Student: The target is a Bacteroidota thioesterase: MSRIKLSIPDHFDYLTQMKLRIYDMNYGSHMGNDSVLSIVHEARVRFLASINAEEKNFYGLLLLMADSAIVYKKEAFYGDLLEIKISVSEIYSHGFELFYLISNVSHNLEIARIKTGMVCCDPITRKINRLPKKFAQKFR

The starting minibinder is: HSSDDDEDDKEAIVKYTNFGPVKKSIEEQIKELSKDDDEDSEEEREELEKFLEYMKKRRRELEEEEEEFERRNQ

Predicted starting complex, target first:
Amino acid sequence: MSRIKLSIPDHFDYLTQMKLRIYDMNYGSHMGNDSVLSIVHEARVRFLASINAEEKNFYGLLLLMADSAIVYKKEAFYGDLLEIKISVSEIYSHGFELFYLISNVSHNLEIARIKTGMVCCDPITRKINRLPKKFAQKFR
Amino acid sequence: HSSDDDEDDKEAIVKYTNFGPVKKSIEEQIKELSKDDDEDSEEEREELEKFLEYMKKRRRELEEEEEEFERRNQ
Repeated sequence: MSRIKLSIPDHFDYLTQMKLRIYDMNYGSHMGNDSVLSIVHEARVRFLASINAEEKNFYGLLLLMADSAIVYKKEAFYGDLLEIKISVSEIYSHGFELFYLISNVSHNLEIARIKTGMVCCDPITRKINRLPKKFAQKFR
Repeated sequence: HSSDDDEDDKEAIVKYTNFGPVKKSIEEQIKELSKDDDEDSEEEREELEKFLEYMKKRRRELEEEEEEFERRNQ
């Protein structure tokens, strides 16, 4: 039995759509593992932008990815329209967890589930820093 | 006892990133806070300890899954 069972949360905070492009494909003509993290990264940047934030300016802090876990379900191919839904699935004192659900819109198929652990860092002291209260309150 | 229906997962991959900008580990920060007796330092230490425990749990779970995946795909 797998220990990494990325359970789908009941609520999503953000949704975006992307078409797979030729540079998202590996040489075997399907979406590669590295491309999933790149797609997730783009989706995360869009999510942050929707709350007027960036990874290098997250309420004045650096937002760092500590870890990631990916479960692949189905392959995706060039030209597929993907939907990426994001949930702020857990909030901690010095970071938070993001959950990503990637689906193929045309076929209503689940493509992948991803979790990323995010931590805050003060760019001046270079210490792990408390999560800004404004962010925590917005996603409680 | 019962079989799981997770057997149709194609692949599970786990990655860690390097905290390049971070200059002090969470453990070092906890150690520094333990030298102070005031209530603010104690509260920050307690929260950072909980966060460290969470990160260690995630790391252990991810390492165990990565090892299982490697065995299945030899």

Tutor: All structures and binding effects here are predicted, not measured.

Student: The first step is Y16K+F19Y+Y54Q. Binder Tyr16 touches target Asp67, Phe19 meets target Ala66 and Val119, and Tyr54 meets target Tyr92. Is this version a better binder?

Tutor: Yes, it is predicted to be far better, and becomes the baseline. Lys16 only grazes the target and Gln54 keeps its neighbour, while binder Tyr19 and Asn18 gain backbone hydrogen bonds to target Ala66 and Met65. Longer backbone pairing may explain the gain, though no substitution is isolated.

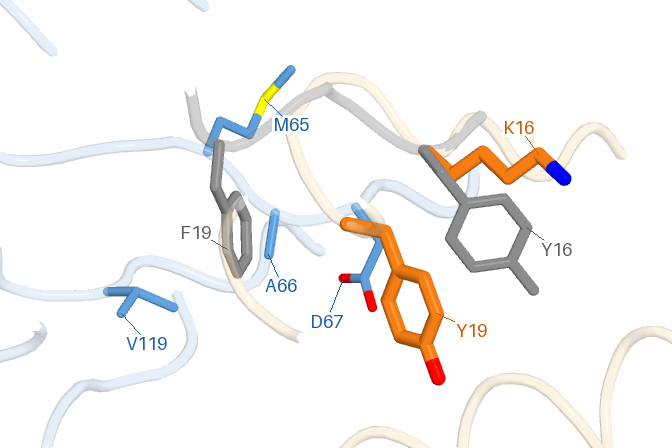
Y16K and F19Y by target Met65, Ala66 and Asp67, with old side chains gray, new ones orange and target residues blue. The close-ups each come from a single predicted structure, whose polar contacts are dashed; only those that persist from model to model count as bonds in the text.

Student: Binder Val22 touches target Val119 and Ile128, and Glu44 touches target Arg130. Does V22F+E44I disrupt association?

Tutor: No, modelled association is about the same, so the baseline stays. Phe22 adds target Leu64 and Ala66, but Ile44 loses contact and the binder shifts, shedding a backbone bond. These effects may cancel.

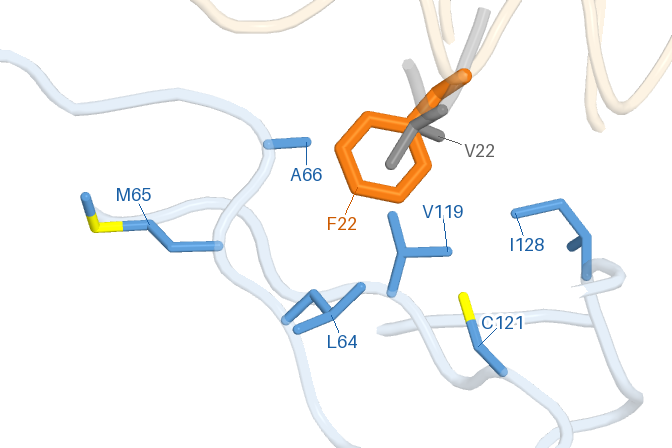
V22F among target Leu64, Ala66, Val119 and Ile128.

Student: Binder Glu47 forms a salt bridge with target Arg130, Phe51 lies against target Tyr92, His94, Gly95 and Val119, and Phe69 has no regular partner. Is complex formation favoured or disfavoured by E47F+F51M+F69Y?

Tutor: Strongly disfavoured in the prediction, so the baseline stays. The binder cannot be placed reliably; losing both the bridge and the ring at 51 is a plausible cause.

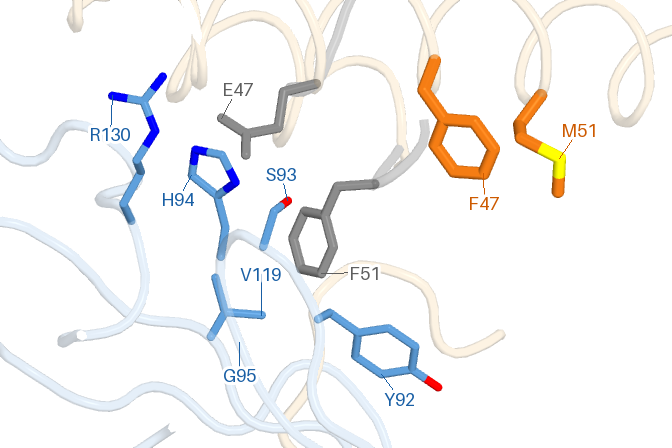
F51M and E47F overlaid on the earlier pose, near target Tyr92, His94 and Arg130.

Student: Binder Lys10 grazes target Tyr72 and Lys73, and Arg58 bridges to target Asp67 and Glu97. Does K10N+R58K beat the baseline?

Tutor: No, they are predicted to be on par, and ties leave the baseline unchanged. Asn10 rests on target Tyr72. Lys58 keeps the bridge to target Glu97 and hydrogen-bonds to target Tyr92, so either positive side chain may serve.

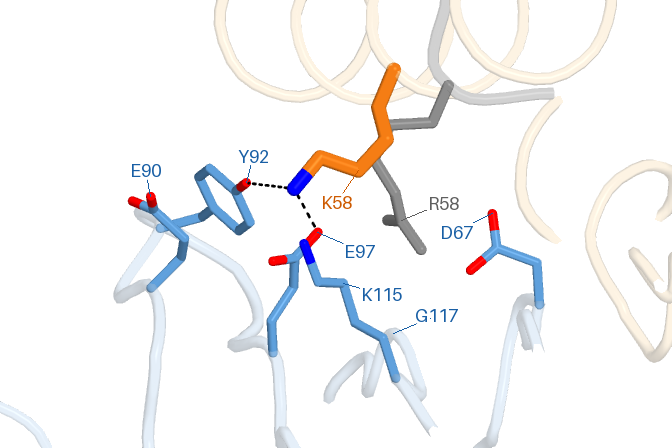
R58K near target Asp67, Tyr92 and Glu97.

Student: Binder Glu7 has no lasting contact, and Ala12 brushes target Ile70 and Val71. Does E7K+A12V disrupt association?

Tutor: No, predicted association is promoted, and both are kept. Lys7 remains unengaged, while Val12 settles on target Val71, plausibly a better hydrophobic fit. The binder also shifts, losing hydrogen bonds at positions 18 and 19 as its Asp5 bridges to target Arg3 and Arg113.

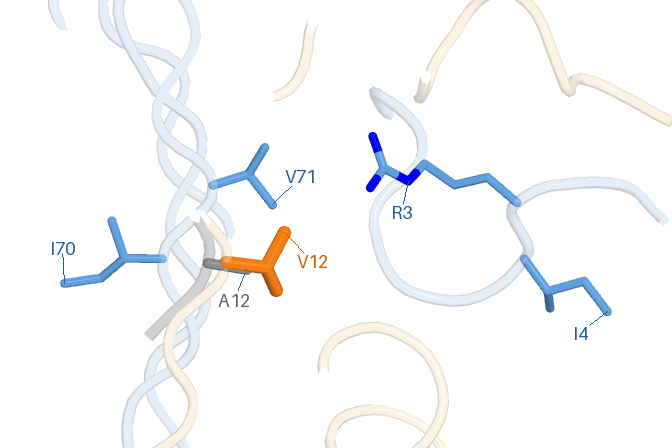
A12V beside target Ile70 and Val71.

Student: Binder Lys15 pairs its backbone with target Ser68. Does K15Q favour or disfavour the complex?

Tutor: Neither, by prediction. Gln15 keeps that bond, which needs no particular side-chain charge.

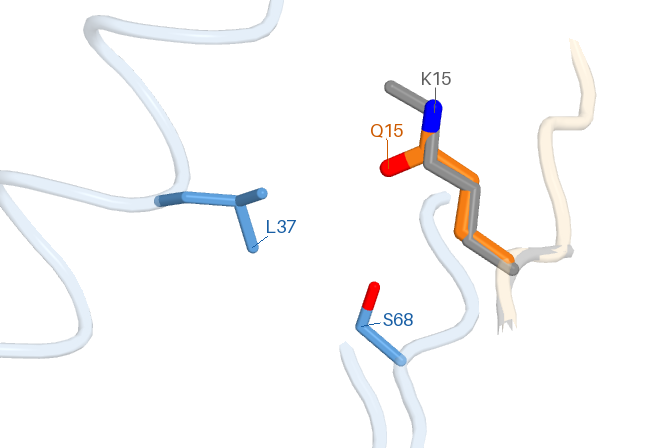
K15Q near target Leu37 and Ser68.

Student: Binder Pro21 touches target Leu62 and Leu64, and its backbone bonds to target Arg126. Is the P21L version better?

Tutor: Yes, predicted binding improves, and it is kept. Leu21 itself holds no stable contact, but binder Asn18 regains its backbone bond to target Met65, and Lys15 reaches target Asp34 and Leu37, while some other contacts lapse. Removing rigid proline may let the backbone settle.

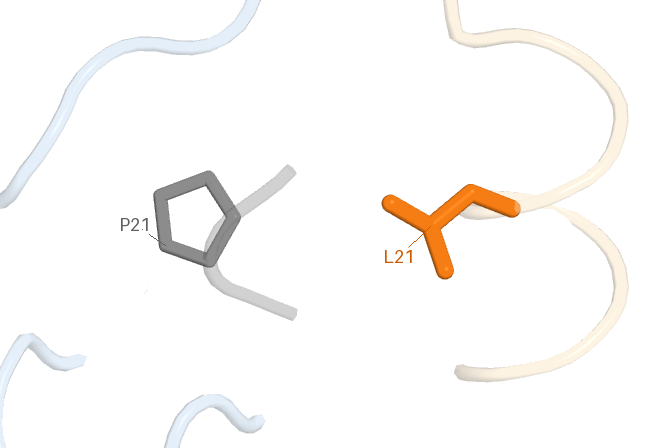
P21L, with the old binder overlaid on the new pose.

Student: Binder Gln29 touches target Lys127 and Ile128, Glu47 bridges to target Arg130, and Arg72 sits near target Arg3. Does Q29R+E47F+R72Q disrupt association?

Tutor: Yes, predicted association is weaker, so none is kept. Phe47 meets target Ser93 and Arg130 without a charge to pair, Arg29 loses a hydrogen bond to target Ile128, and Gln72 is unengaged. The lost polar bonds may outweigh those gained nearby.

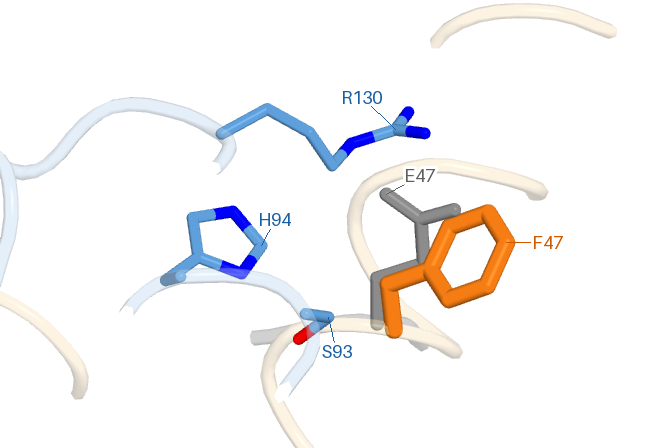
E47F near target Ser93, His94 and Arg130.

Student: Binder Lys16 grazes target Ala66 and Asp67, while Glu65 bridges to target Arg3 and touches its Ile4 and Lys5. Is complex formation favoured or disfavoured by K16F+E65L?

Tutor: Favoured in the prediction, and both join the baseline. Phe16 lies against target Asp67, and Leu65 against target Ile4 and Leu6. Leucine plausibly suits that hydrophobic patch, though either substitution could be responsible.

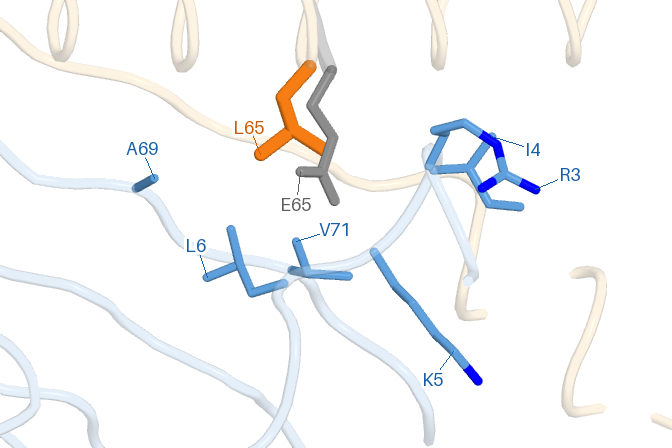
E65L beside target Arg3, Ile4 and Leu6.

Student: Binder Leu48 touches target His94, and Glu68 brushes target Arg3. Does L48Y+E68A make a better binder?

Tutor: No, they are computed to be level. Tyr48 adds a hydrogen bond to target Ile128 and Ala68 grazes target Ile4, but losses at binder Asn18 and Gln29 may offset this.

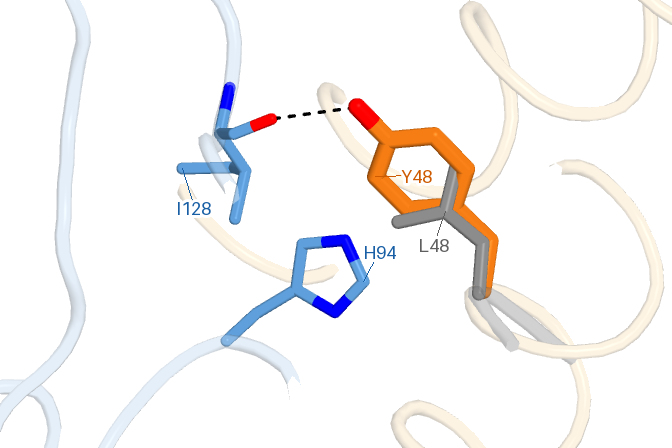
L48Y by target His94 and Ile128.

Student: Binder Ile13 touches target Asn33 and pairs with the backbone of its Ile70. Binder Glu47 and Leu48 meet target Arg130 and His94. Does I13P+E47Y+L48V disrupt association?

Tutor: Yes, severely in the prediction, so the baseline stays. No trustworthy arrangement emerges. Proline lacks the amide hydrogen used in strand pairing, and tyrosine cannot keep the salt bridge; both may contribute.

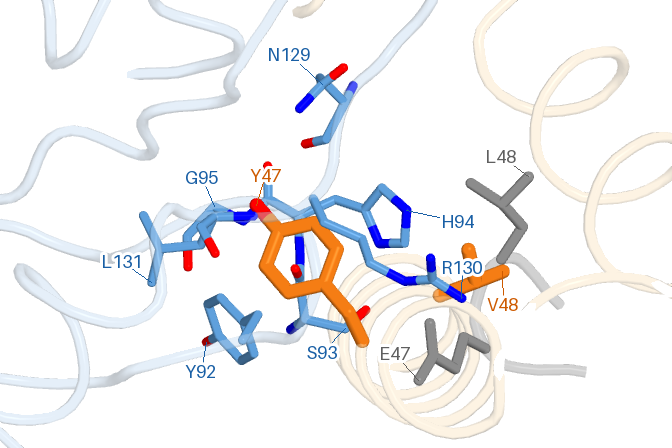
E47Y and L48V overlaid on the earlier pose, near target His94 and Arg130.

Student: Binder Ser3 has no regular partner, and Lys15 pairs with target Ser68. Is S3E+K15Q an improvement?

Tutor: No, the prediction is a tie. Glu3 stays unengaged, and Gln15 preserves the backbone bond.

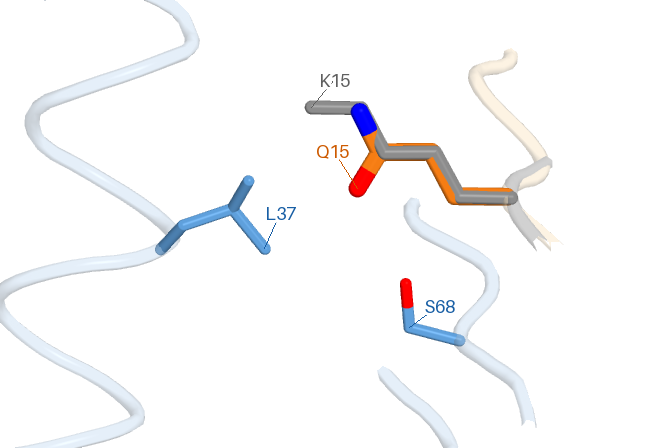
K15Q beside target Leu37 and Ser68.

Student: Binder Lys15 pairs with target Ser68, Val22 touches target Val119 and Ile128, and Glu44 grazes target Arg130. Does K15Q+V22I+E44D disrupt association?

Tutor: No, predicted association is unaffected. Gln15 keeps its bond, Ile22 adds target Leu64 and Ala66, and Asp44 bridges to target Arg130. The contacts don't explain why nothing is gained.

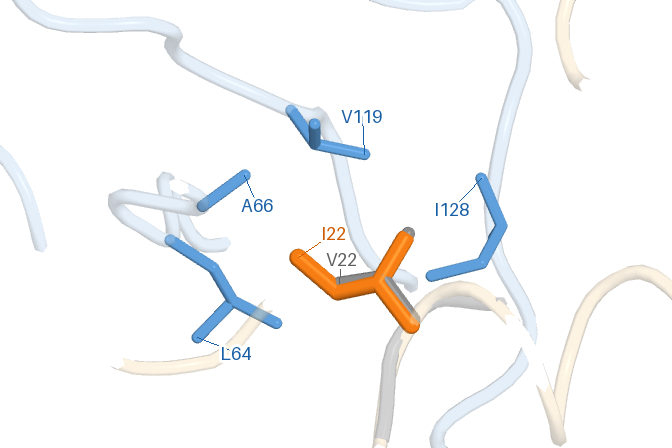
V22I among target Leu64, Ala66, Val119 and Ile128.

Student: Binder Glu11 rests on target Tyr72 and pairs with its backbone, while binder Leu62 touches target Asp67. Does E11G+L62N favour or disfavour the complex?

Tutor: Neither, as modelled. Asn62 only skims the target, but Gly11 retains the backbone bond, probably what matters at that position.

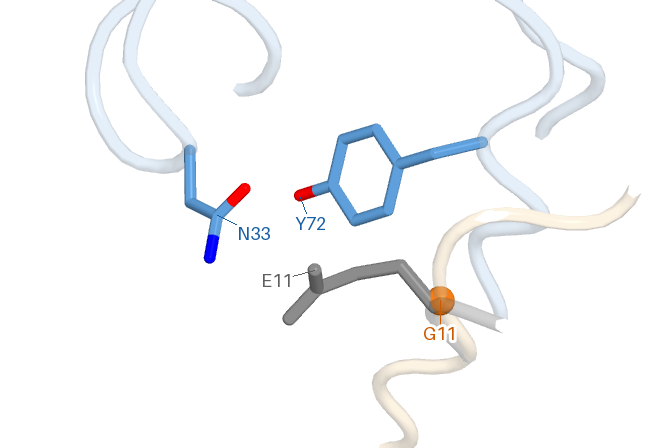
E11G near target Asn33 and Tyr72.

Student: Binder Ile13 contacts target Asn33 and Ile70, and Lys15 pairs with target Ser68. Is the I13K+K15E version better?

Tutor: No, predicted binding is on par. Lys13 bridges to target Asp34, and both positions keep their backbone bonds, which may explain their tolerance of altered charge.

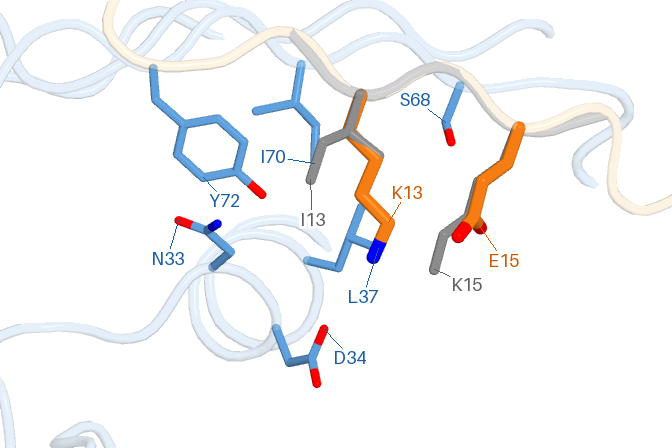
I13K and K15E near target Asp34, Ser68 and Ile70.

Student: Binder Asp4 is unengaged, Glu11 pairs with target Tyr72, and Glu68 brushes target Arg3. Does D4E+E11G+E68A disrupt association?

Tutor: No, computed association holds level. Gly11 again keeps the backbone bond, and neither Glu4 nor Ala68 makes lasting contact.

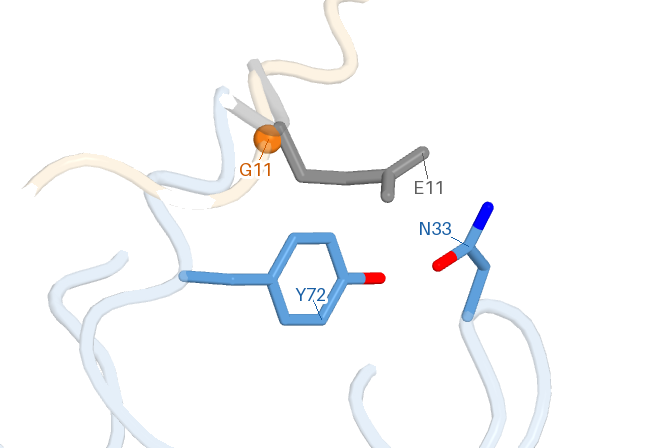
E11G beside target Asn33 and Tyr72.

Student: Binder Gln29 touches target Lys127 and hydrogen-bonds to its Ile128, while Glu44 grazes target Arg130. Is the complex favoured or disfavoured by Q29E+E44S?

Tutor: Neither, by prediction. Ser44 stays marginal. Glu29 touches target Ile128 without the hydrogen bond, but binder Ser25 supplies one, perhaps compensating.

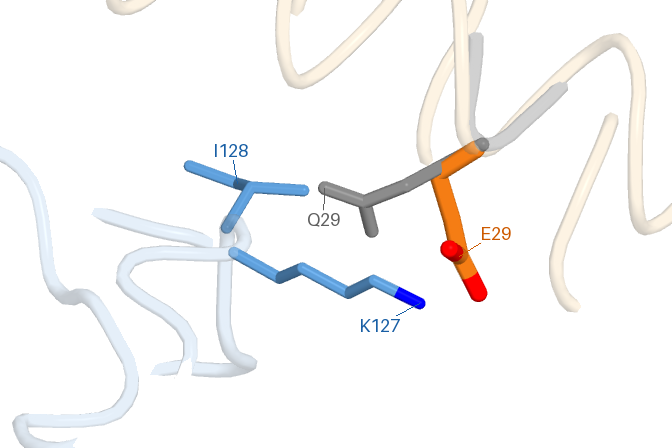
Q29E by target Lys127 and Ile128.

Student: Binder Val12 touches target Val71, Ile13 contacts target Asn33 and Ile70, and Phe16 meets target Asp67. Does V12F+I13L+F16V make a better binder?

Tutor: No, it is predicted to be poorer, and is dropped. Phe12 keeps its partner, Leu13 stays with target Ile70 but leaves Asn33, and Val16 hardly reaches the target. Reduced packing at 16 may contribute, as may binder Leu65 losing target Leu6.

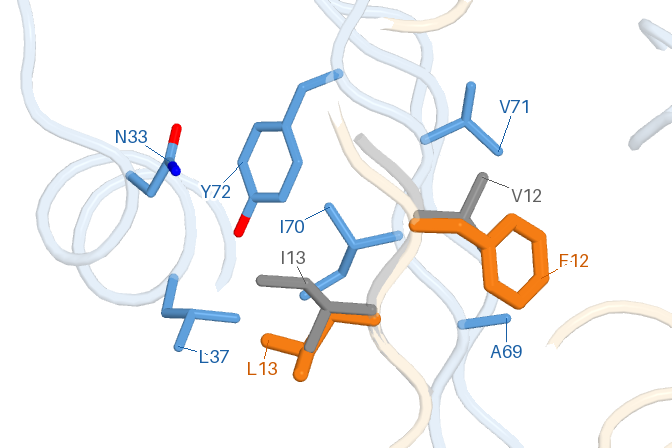
I13L and V12F near target Asn33, Ile70 and Val71.

Student: Binder Glu11 pairs with target Tyr72, and binder Arg72 now has no regular partner. Does E11Y+R72D disrupt association?

Tutor: No, predicted association is unaffected. Tyr11 adds target Asn33 and keeps the backbone bond, while Asp72 stays unengaged. Position 11 again seems indifferent to its side chain.

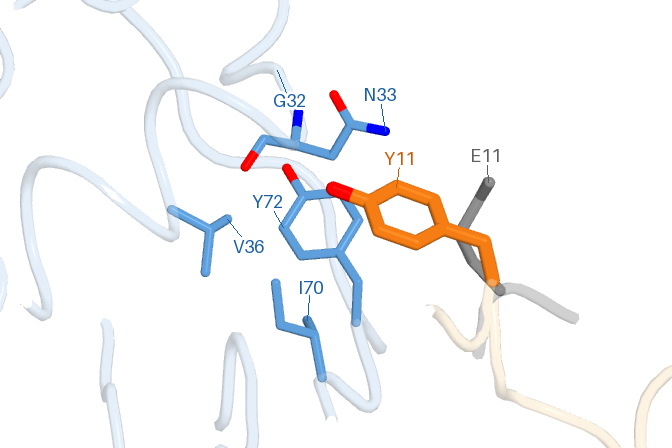
E11Y near target Asn33 and Tyr72.

Student: Which design is best overall?

Tutor: The one carrying E7K+A12V+Y16F+F19Y+P21L+Y54Q+E65L, with a confidently modelled interface and far better predicted binding than the start: HSSDDDKDDKEVIVKFTNYGLVKKSIEEQIKELSKDDDEDSEEEREELEKFLEQMKKRRRELEELEEEFERRNQ

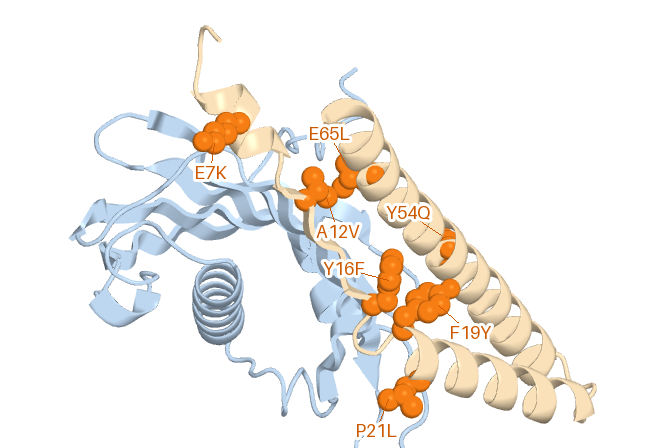
The final complex, with the target pale blue, the binder pale orange and changed side chains as orange spheres.

Student: What does this target want from a binder?

Tutor: The predictions favour backbone pairing from binder positions 11 to 19 along target Met65 to Tyr72. Side chains at 11, 13 and 15 can vary while that pairing survives. Hydrophobic Val12, Phe16 and Leu65 cover target Val71, Asp67 and the Ile4 and Leu6 patch, though each, like Tyr19 and Gln54, arrives with other substitutions. Only leucine replacing proline at 21 is shown to help alone.

The favoured designs also keep a hydrophobic residue at 22 against target Val119 and Ile128, aromatic Phe51 by target Tyr92 and His94, a positive charge at 58 facing target Glu97, and Glu47 opposite target Arg130. On the evidence of combined substitutions, the predictions argue against aromatics at 47, proline in the pairing strand, and giving up the rings at 16 and 51. Extra contacts alone often bring no predicted gain.